The binder covered a largely helical surface, with its adjoining loops, on a histidine kinase from Mesoterricola sediminis. This surface mixed hydrophobic side chains with polar and charged ones, including several arginines. The sequence used may represent only one domain of the protein.

Target sequence: MHDLANVLAGVQGVADLTPEGAPLSPRNRARLEAVLAEGQALLGRARHLAMGTLPEGAAEPGEDWRARLAGELRPMALLYRAPVEVEALPGPGPDTWPGDLLRSFARSAARQLLPYAREGLRIQTRAAEGAWELRFTPAPTLPEALQPAGEVRAGQPLDINARWTQRVAGALGLTLVQDGEGLTCRIPRP

Starting 65-residue minibinder: MPPSLSLVVFAGDAIHFRRARDRADAERVARRIARRHGRPVIVRAFDAADDESDEPLDVFRVEPD

The predicted pose of the binder on its target:
């Protein structure tokens, strides 16, 4: 309920920027499309939470996996007015990545970090021998979604992206290390 | 005097777009949004004259109180 109101607030915000009677500028049209894309993704996550399901996907070559992640992040980058880049770092493990679940985590984590990323966000991928590693830079604070699960205050609406991030992090068995510059997520290979 | 700032305001999953005359006005605008959502917000503030840049003039957090 509250998360639908959040999507509608985004739509109203774009409408409020448009002079009465004027056509949508190309920029505001793109923002509206980005708000709608984020809303659809949010509803998809809400459906998974309600049904107790997780996205499934076959392993993907790293180049394809990164390109899909970058494409999924592009509307978010437009909406936040912050660039997002996805890069490969060399690593000793096979550059074959788990499909939709890890990518969904990466998208949700990026959503939590990007507002703080003054000059944009960089996501670096590394295939280690026993793990996949994602590094998000900058990450000056621990994302709200990655804090210990727990206290839902009475009467507070639950943040779907936060719940989703926690759900998929748990399913992946990932660990997190934050240093003074960034956040490194390590996901053990099965 | 025309406003100097365009704001993107983040309240959890909600995103708001606003205009503000200056930083003090931006804080007042953002606090109203923070109170509506009952949570802190993050503000990315941009030069209102520059619709294309992704480089904000400031990034700051505003509490509801």
């Amino acid at each position: 309920m509250h998360d639908l109101a959040n999507v509608l607030a985004g739509v109203q915000g774009v409408a409020d920027l448009t002079p009465e009677g004027a056509p949508l500028s190309p920029r505001n049209r793109a923002r509206l499309e980005a708000v709608l894309a984020e809303g659809q993704a949010l509803l998809g996550r809400a459906r998974h939470l309600a049904m107790g399901t997780l996205p499934e996907g076959a392993a993907e070559p790293g180049e394809d996996w990164r390109a899909r992640l970058a494409g999924e992040l592009r509307p978010m980058a437009l909406l936040y007015r912050a660039p997002v880049e996805v890069e490969a770092l060399p690593g000793p493990g096979p550059d074959t990545w788990p499909g939709d679940l890890l990518r969904s985590f990466a998208r949700s984590a990026a959503r939590q970090l990007l507002p703080y990323a003054r000059e944009g966000l960089r996501i670096q991928t590394r295939a280690a021998e026993g793990a996949w590693e994602l590094r998000f830079t900058p990450a000056p604070t621990l994302p709200e979604a990655l804090q210990p699960a727990g206290e839902v205050r009475a009467g507070q609406p639950l943040d779907i992206n936060a719940r989703w991030t926690q759900r998929v992090a748990g399913a992946l068995g990932l660990t997190l290390v934050q240093d003074g510059e960034g956040l490194t997520c390590r996901i053990p290979r099965p | 005097m025309p406003p100097s700032l365009s704001l993107v305001v983040f309240a959890g999953d909600a995103i708001h777009f606003r205009r503000a005359r200056d930083r003090a006005d931006a804080e007042r605008v953002a606090r109203r949004i923070a109170r509506r959502h009952g949570r802190p917000v993050i503000v990315r503030a941009f030069d209102a004259a520059d619709d294309e840049s992704d480089e904000p003039l400031d990034v700051f957090r505003v509490e509801p109180d």

All structures and binding effects described here were computed, not measured. Each variant was built on the best design so far, called the current lead, and compared with it.

## Variant 1: positions 6, 55 and 56

Binder Ser6 was mutated to Ala, Glu55 to Thr and Pro56 to Ala. Ser6 had made no stable contact, while loop residue Glu55 lay near the like-charged target Glu119. Pro56 had rested against target Arg118 and hydrogen-bonded to it through the backbone.

The variant was predicted to bind better and became the current lead. Ala56 added a backbone-to-backbone hydrogen bond with Arg118, Thr55 brushed Arg118 and Glu119, and Ala6 grazed target Arg81. Relief of charge repulsion may have helped, as may the backbone NH that proline lacks, but the mutations were not separated.

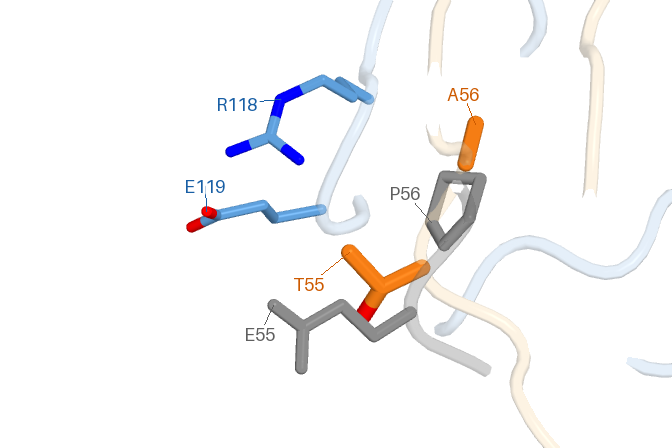
Binder Pro56 to Ala and Glu55 to Thr near target Arg118 and Glu119, with old side chains gray, new ones orange and target residues blue. Only one of the repeated predictions is pictured each time, with dashes for its possible hydrogen bonds; the discussion ignores those that don't recur across predictions.

## Variant 2: position 16

Binder His16, on the second strand, was mutated to Phe. It had only grazed target Ala9.

Predicted binding was essentially unchanged, and the lead was kept. Phe16 packed against Ala9, but covering so small a side chain apparently added little.

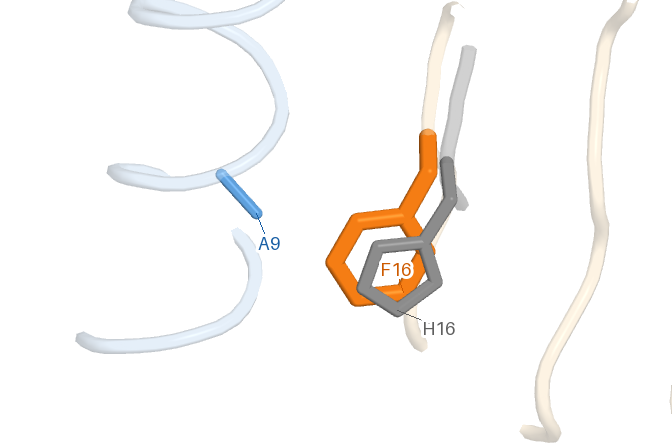
Binder His16 to Phe beside target Ala9.

## Variant 3: positions 13, 14 and 44

Binder Asp13 was mutated to Ile, Ala14 to Leu and Arg44 to Phe. Asp13 had hydrogen-bonded with target Asp159, Ile160 and Asn161, and Ala14 had rested on target Asn6. Arg44, on the third strand, had donated hydrogen bonds to the target backbone at Tyr80, Arg81, Leu114, Pro115, Ala117 and Arg118.

This variant came out far behind in the prediction and was discarded. It could not be placed reliably on the target. The hydrophobic side chains at 13 and 44 could not reproduce the polar bonds, a plausible cause, although the three effects could not be told apart.

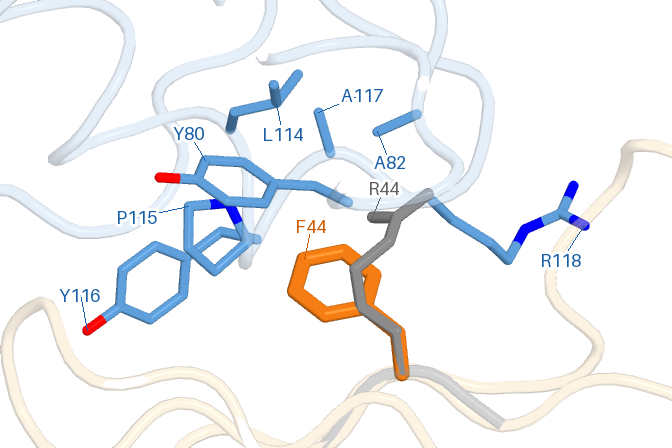
Binder Arg44 to Phe, with the variant laid onto the earlier pose, among target Tyr80, Ala82 and Leu114 through Arg118.

## Variant 4: position 10

Binder Phe10, on the first strand, was mutated to Gln. Its ring had lain against target Tyr80 and Pro115.

The variant was superior by the score and became the lead. Gln10 kept both packing contacts and added a hydrogen bond to Tyr80, against which binder Val8 and Arg44 now also packed. Binder Phe17 reached target Val35, while binder Asp54 lost a salt bridge to target Arg81. A neutral polar side chain may have suited the surroundings of the tyrosine hydroxyl better than a bulky ring.

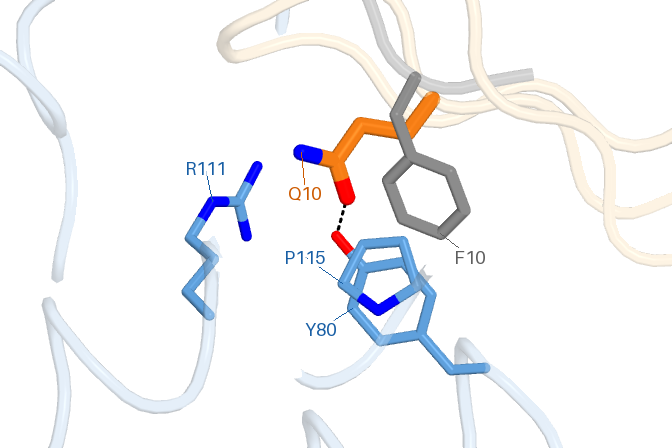
Binder Phe10 to Gln near target Tyr80, Arg111 and Pro115.

## Variant 5: positions 39 and 57

Binder Arg39 was mutated to Glu and Leu57 to Ile. Arg39, in a loop, had formed a salt bridge with target Asp159, and Leu57 had lightly touched target Arg118.

The variant was expected to be a much weaker binder and was set aside. Glu39 paired with target Arg153 but sat near the like-charged Asp159, and the Ile57 backbone hydrogen-bonded to Arg118. Turning attraction to Asp159 into repulsion was the likelier cause, though Ile57 may have contributed.

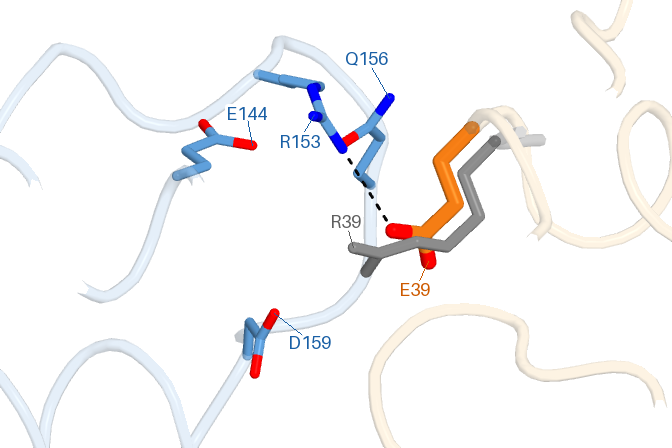
Binder Arg39 to Glu near target Glu144, Arg153, Gln156 and Asp159.

## Variant 6: position 57

Binder Leu57, on the fourth strand and in slight contact with target Arg118, was mutated to Tyr.

The prediction placed this variant behind the lead, which was retained. Tyr57 made the same marginal contact, so the contacts did not explain the decline.

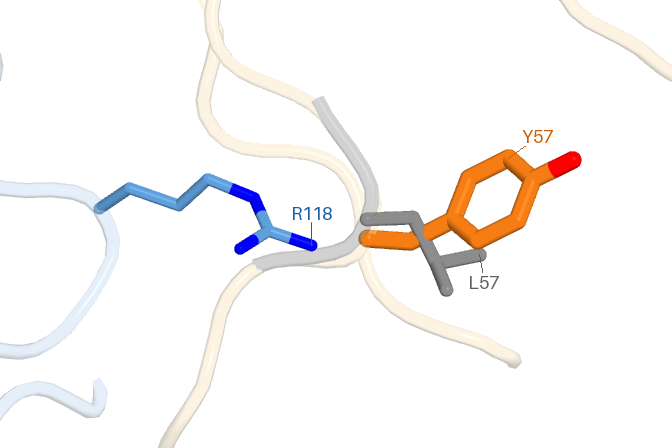
Binder Leu57 to Tyr beside target Arg118.

## Variant 7: positions 15, 46 and 52

Binder Ile15 was mutated to Val, Phe46 to Gln and Glu52 to Lys. Ile15 had packed against target Leu79 and Tyr80. Phe46 had lain against target Arg81, which Glu52 only brushed.

The combination was predicted to bind far worse and was not kept. Val15 made only light contact with target Gly10, Tyr80 and Arg111. Gln46 still packed on Arg81 and hydrogen-bonded to its backbone, and Lys52 grazed the same residue. Losing an aromatic ring and introducing a positive charge beside this arginine could both have been costly, but neither was tested alone.

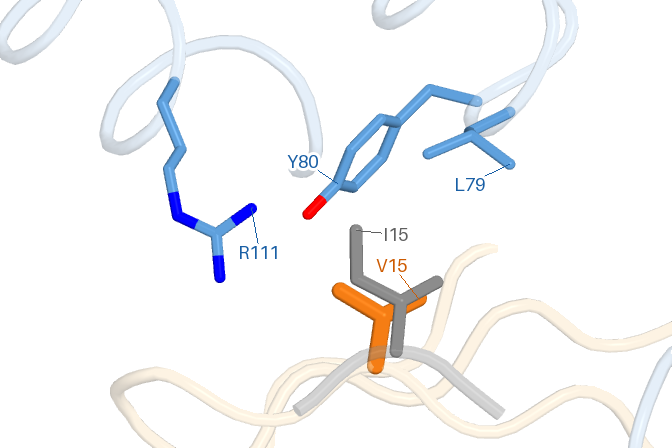
Binder Ile15 to Val near target Leu79, Tyr80 and Arg111.

## Variant 8: positions 14, 16 and 56

Binder Ala14 was mutated to Lys, His16 to Leu and Ala56 to Tyr. Ala14 had rested on target Asn6, His16 had grazed target Ala9, and the Ala56 backbone had hydrogen-bonded to target Arg118.

The variant was markedly inferior by the score, so the lead stood. Lys14 gained a hydrogen bond to Asn6, Leu16 stayed in marginal contact, and Tyr56 packed against Arg118 without the backbone bond. Binder Gln10 lost contact with target Pro115, and binder Arg44 lost its bond to target Arg81. The larger side chains may together have disturbed the fit.

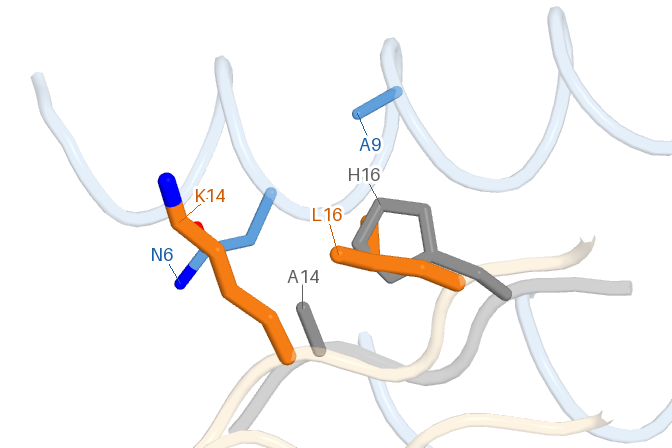
Binder Ala14 to Lys and His16 to Leu beside target Asn6 and Ala9.

## Variant 9: positions 15 and 54

Binder Ile15 was mutated to Val and Asp54 to Thr. Ile15 had packed against target Leu79 and Tyr80, and loop residue Asp54 against target Arg81.

This pair came out ahead in the prediction and was carried forward. Both new side chains kept those contacts. Binder Glu52 gained a salt bridge to target Arg27, and the backbones of binder Gly12 and Asp13 bonded to target Arg111 and Asp159, respectively, although binder Arg44 lost its bond to target Arg118. A small resettling of the interface may explain the gain, which could not be assigned to either mutation. The result also suggested that Val15 alone had not caused the decline in variant 7.

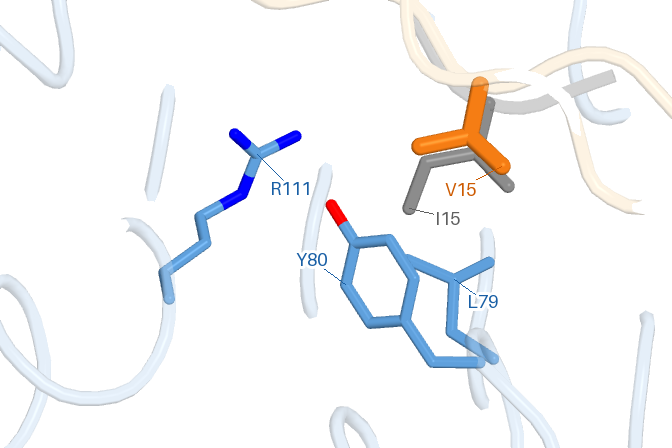
Binder Ile15 to Val, shown with target Leu79, Tyr80 and Arg111.

## Variant 10: position 44

Binder Arg44 was mutated to Ile. It had hydrogen-bonded to the backbone of target Tyr80, Leu114, Pro115 and Ala117, and packed against Tyr80 and Pro115.

Predicted binding was far worse, and the mutation was rejected. As with Phe44 in variant 3, no dependable binding position emerged, this time from a single change. The site probably required a long side chain able to donate hydrogen bonds to clustered backbone carbonyls.

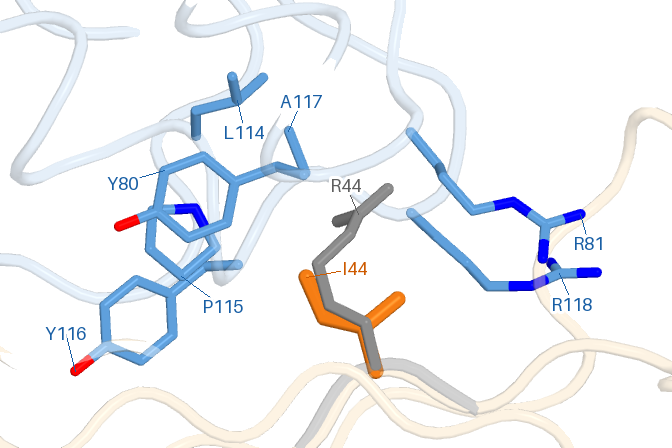
Binder Arg44 to Ile, with the variant laid onto the earlier pose, among target Tyr80, Arg81 and Leu114 through Arg118.

## Variant 11: position 19

Binder Arg19, on the second strand, was mutated to Val. It had packed against target Leu17.

The variant fell far behind in the prediction and was dropped. Val19 touched target Gly13 and Leu17, but the binder shifted. Its Gln10 lost contact with target Tyr80, its Gly12 lost the bond to target Arg111, and its Asp13 approached the like-charged target Glu144. The long arginine may have helped set the binder's position in a way its modest contact did not reveal.

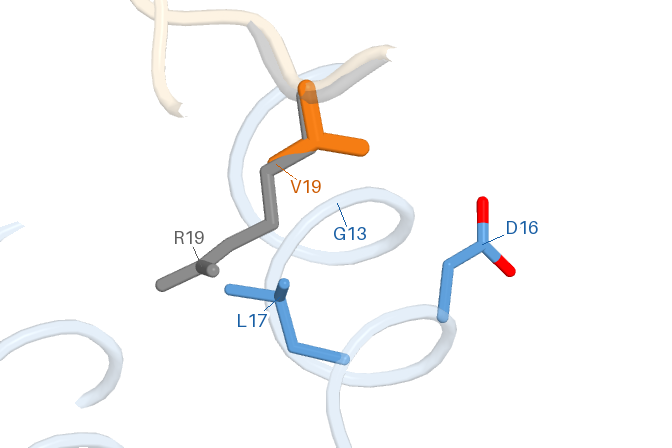
Binder Arg19 to Val near target Gly13, Asp16 and Leu17, with the old binder laid onto the new pose.

## Variant 12: positions 6, 8 and 17

Binder Ala6 was mutated to Gly, Val8 to Asn and Phe17 to Leu. Ala6 had grazed target Arg81, and Val8 had packed against target Tyr80. Phe17 had covered a hydrophobic patch formed by target Gly13, Val14, Leu17, Val35 and Leu79.

A much weaker binder was expected from these changes, and the lead remained. The new leucine reached only target Leu17, Asn8 traded packing for a hydrogen bond to the Leu79 backbone, and Gly6 had no lasting contact. Lost hydrophobic coverage was a likely cause, though glycine and asparagine could also have destabilized the first strand.

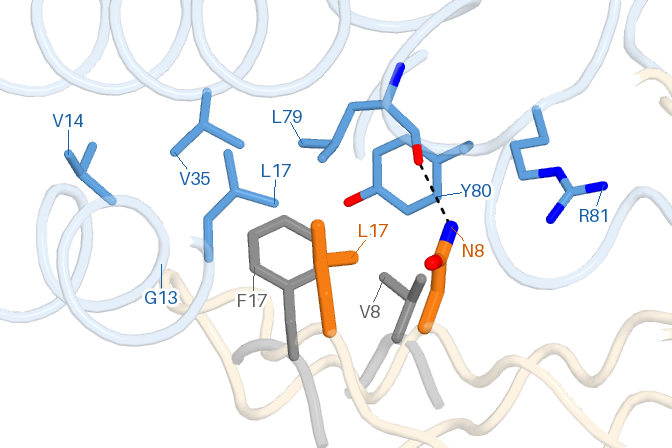
Binder Phe17 to Leu and Val8 to Asn near target Gly13, Val14, Leu17, Val35, Leu79, Tyr80 and Arg81.

## Variant 13: positions 10, 52 and 54

Binder Gln10 was mutated to Thr, Glu52 to Asp and Thr54 to Asn. Gln10 had packed against target Tyr80 and Pro115 and hydrogen-bonded to the tyrosine. Glu52 had paired with target Arg27, and Thr54 had rested on target Arg81.

The variant was about level with the lead by the score and did not replace it. Thr10 and Asn54 preserved the packing, but the hydrogen bond to Tyr80 and the Glu52 salt bridge disappeared. Neither seemed essential, provided these positions kept a similar chemical character.

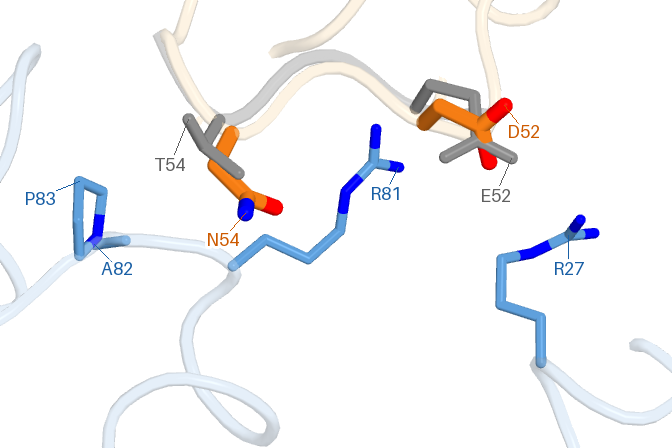
Binder Thr54 to Asn and Glu52 to Asp near target Arg27, Arg81, Ala82 and Pro83.

## Variant 14: positions 13 and 61

Binder Asp13 was mutated to Glu and Arg61 to Lys. Despite nearby target Asp3 and Asp159, Asp13 had hydrogen-bonded to target Asn161 and the Ile160 backbone, and its own backbone had bonded to target Arg111 and Asp159. Arg61 had brushed target Tyr116 and Gln156.

The variant was predicted to bind worse and was not adopted. Glu13 kept the bonds to Ile160 and Arg111 and gained one to target Asn6, but lost those to Asn161 and Asp159. Lys61 lay near the like-charged target Arg153. The extra methylene at 13 may have misaligned the carboxylate, although repulsion at 61 could also have mattered.

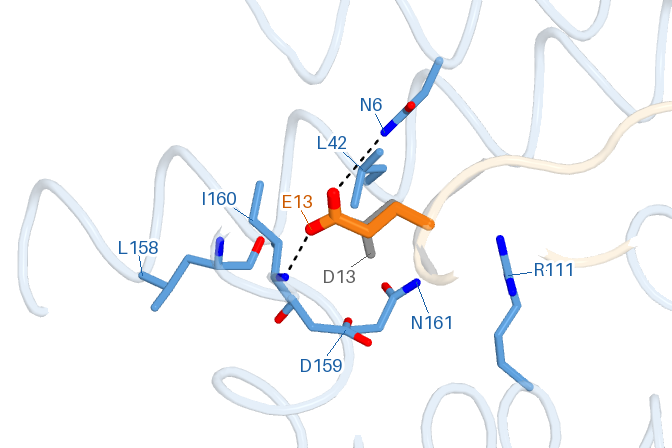
Binder Asp13 to Glu among target Asn6, Leu42, Arg111 and Leu158 through Asn161.

## Variant 15: positions 10 and 13

Binder Gln10 was mutated to Lys and Asp13 to Gln. Gln10 had contacted target Tyr80 and Pro115, while Asp13 had packed against target Asn6 and Leu42 and bonded to target Arg111 and Asp159 through Asn161.

This variant was inferior by the score, leaving the lead in place. Lys10 kept the packing without the hydrogen bond to Tyr80. Gln13 escaped the charge repulsion and bonded to Asp159 and Asn161, but lost Leu42, Arg111 and Ile160. The close fit of aspartate may have outweighed its repulsion, though Lys10, with target Arg111 nearby, may have shared the cost.

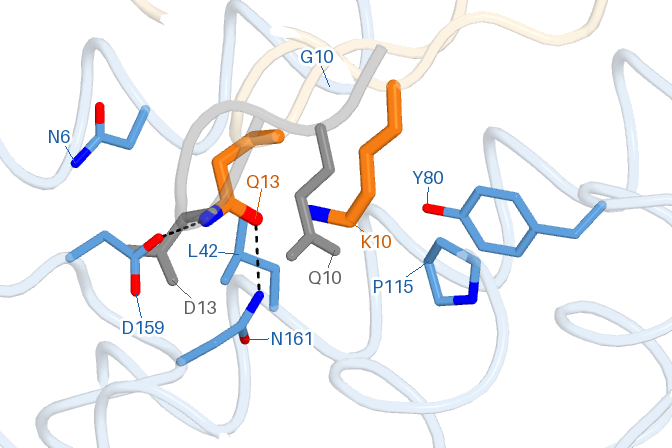
Binder Asp13 to Gln and Gln10 to Lys near target Asn6, Gly10, Leu42, Tyr80, Pro115, Asp159 and Asn161.

## The best design and the target's preferences

Variant 9 was the best design overall. It carried Ser6 to Ala, Phe10 to Gln, Ile15 to Val, Asp54 to Thr, Glu55 to Thr and Pro56 to Ala. Its interface was modelled with confidence, and it was predicted to bind far better than the starting design.

Final sequence: MPPSLALVVQAGDAVHFRRARDRADAERVARRIARRHGRPVIVRAFDAADDESTTALDVFRVEPD

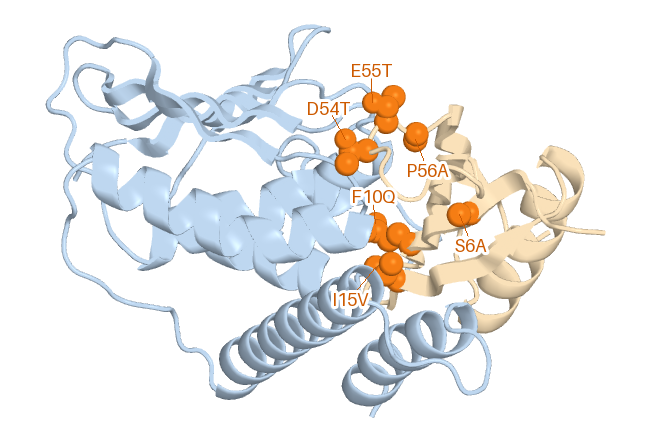
The final complex, with the target pale blue, the binder pale orange and the side chains that differ from the start as orange spheres.

The predictions most clearly favored arginine at binder position 44, bonding to the target backbone around Tyr80 and Pro115, and arginine at 19, beside target Leu17. At 10 they favored a neutral polar side chain against target Tyr80 and Pro115.

Evidence from combined mutations supported a short aspartate at binder position 13 for target Ile160 and Asn161, and a positive charge at 39 for target Asp159. It also supported a large aromatic ring at 17 over the hydrophobic helical patch, with small aliphatic side chains at 8 and 15 against target Tyr80. Near target Arg27 and Arg81, the preferred designs kept Phe46 and an acidic residue at 52. Beside target Arg118 and Glu119, they had a neutral residue at 55 and a small one with a free backbone NH at 56.

The predictions argued against hydrophobic replacements for binder Arg44 or Arg19 and against tyrosine at 57. Less directly, they disfavored charge reversal at 39 or 52, a longer side chain at 13, and added bulk at 14 or 56.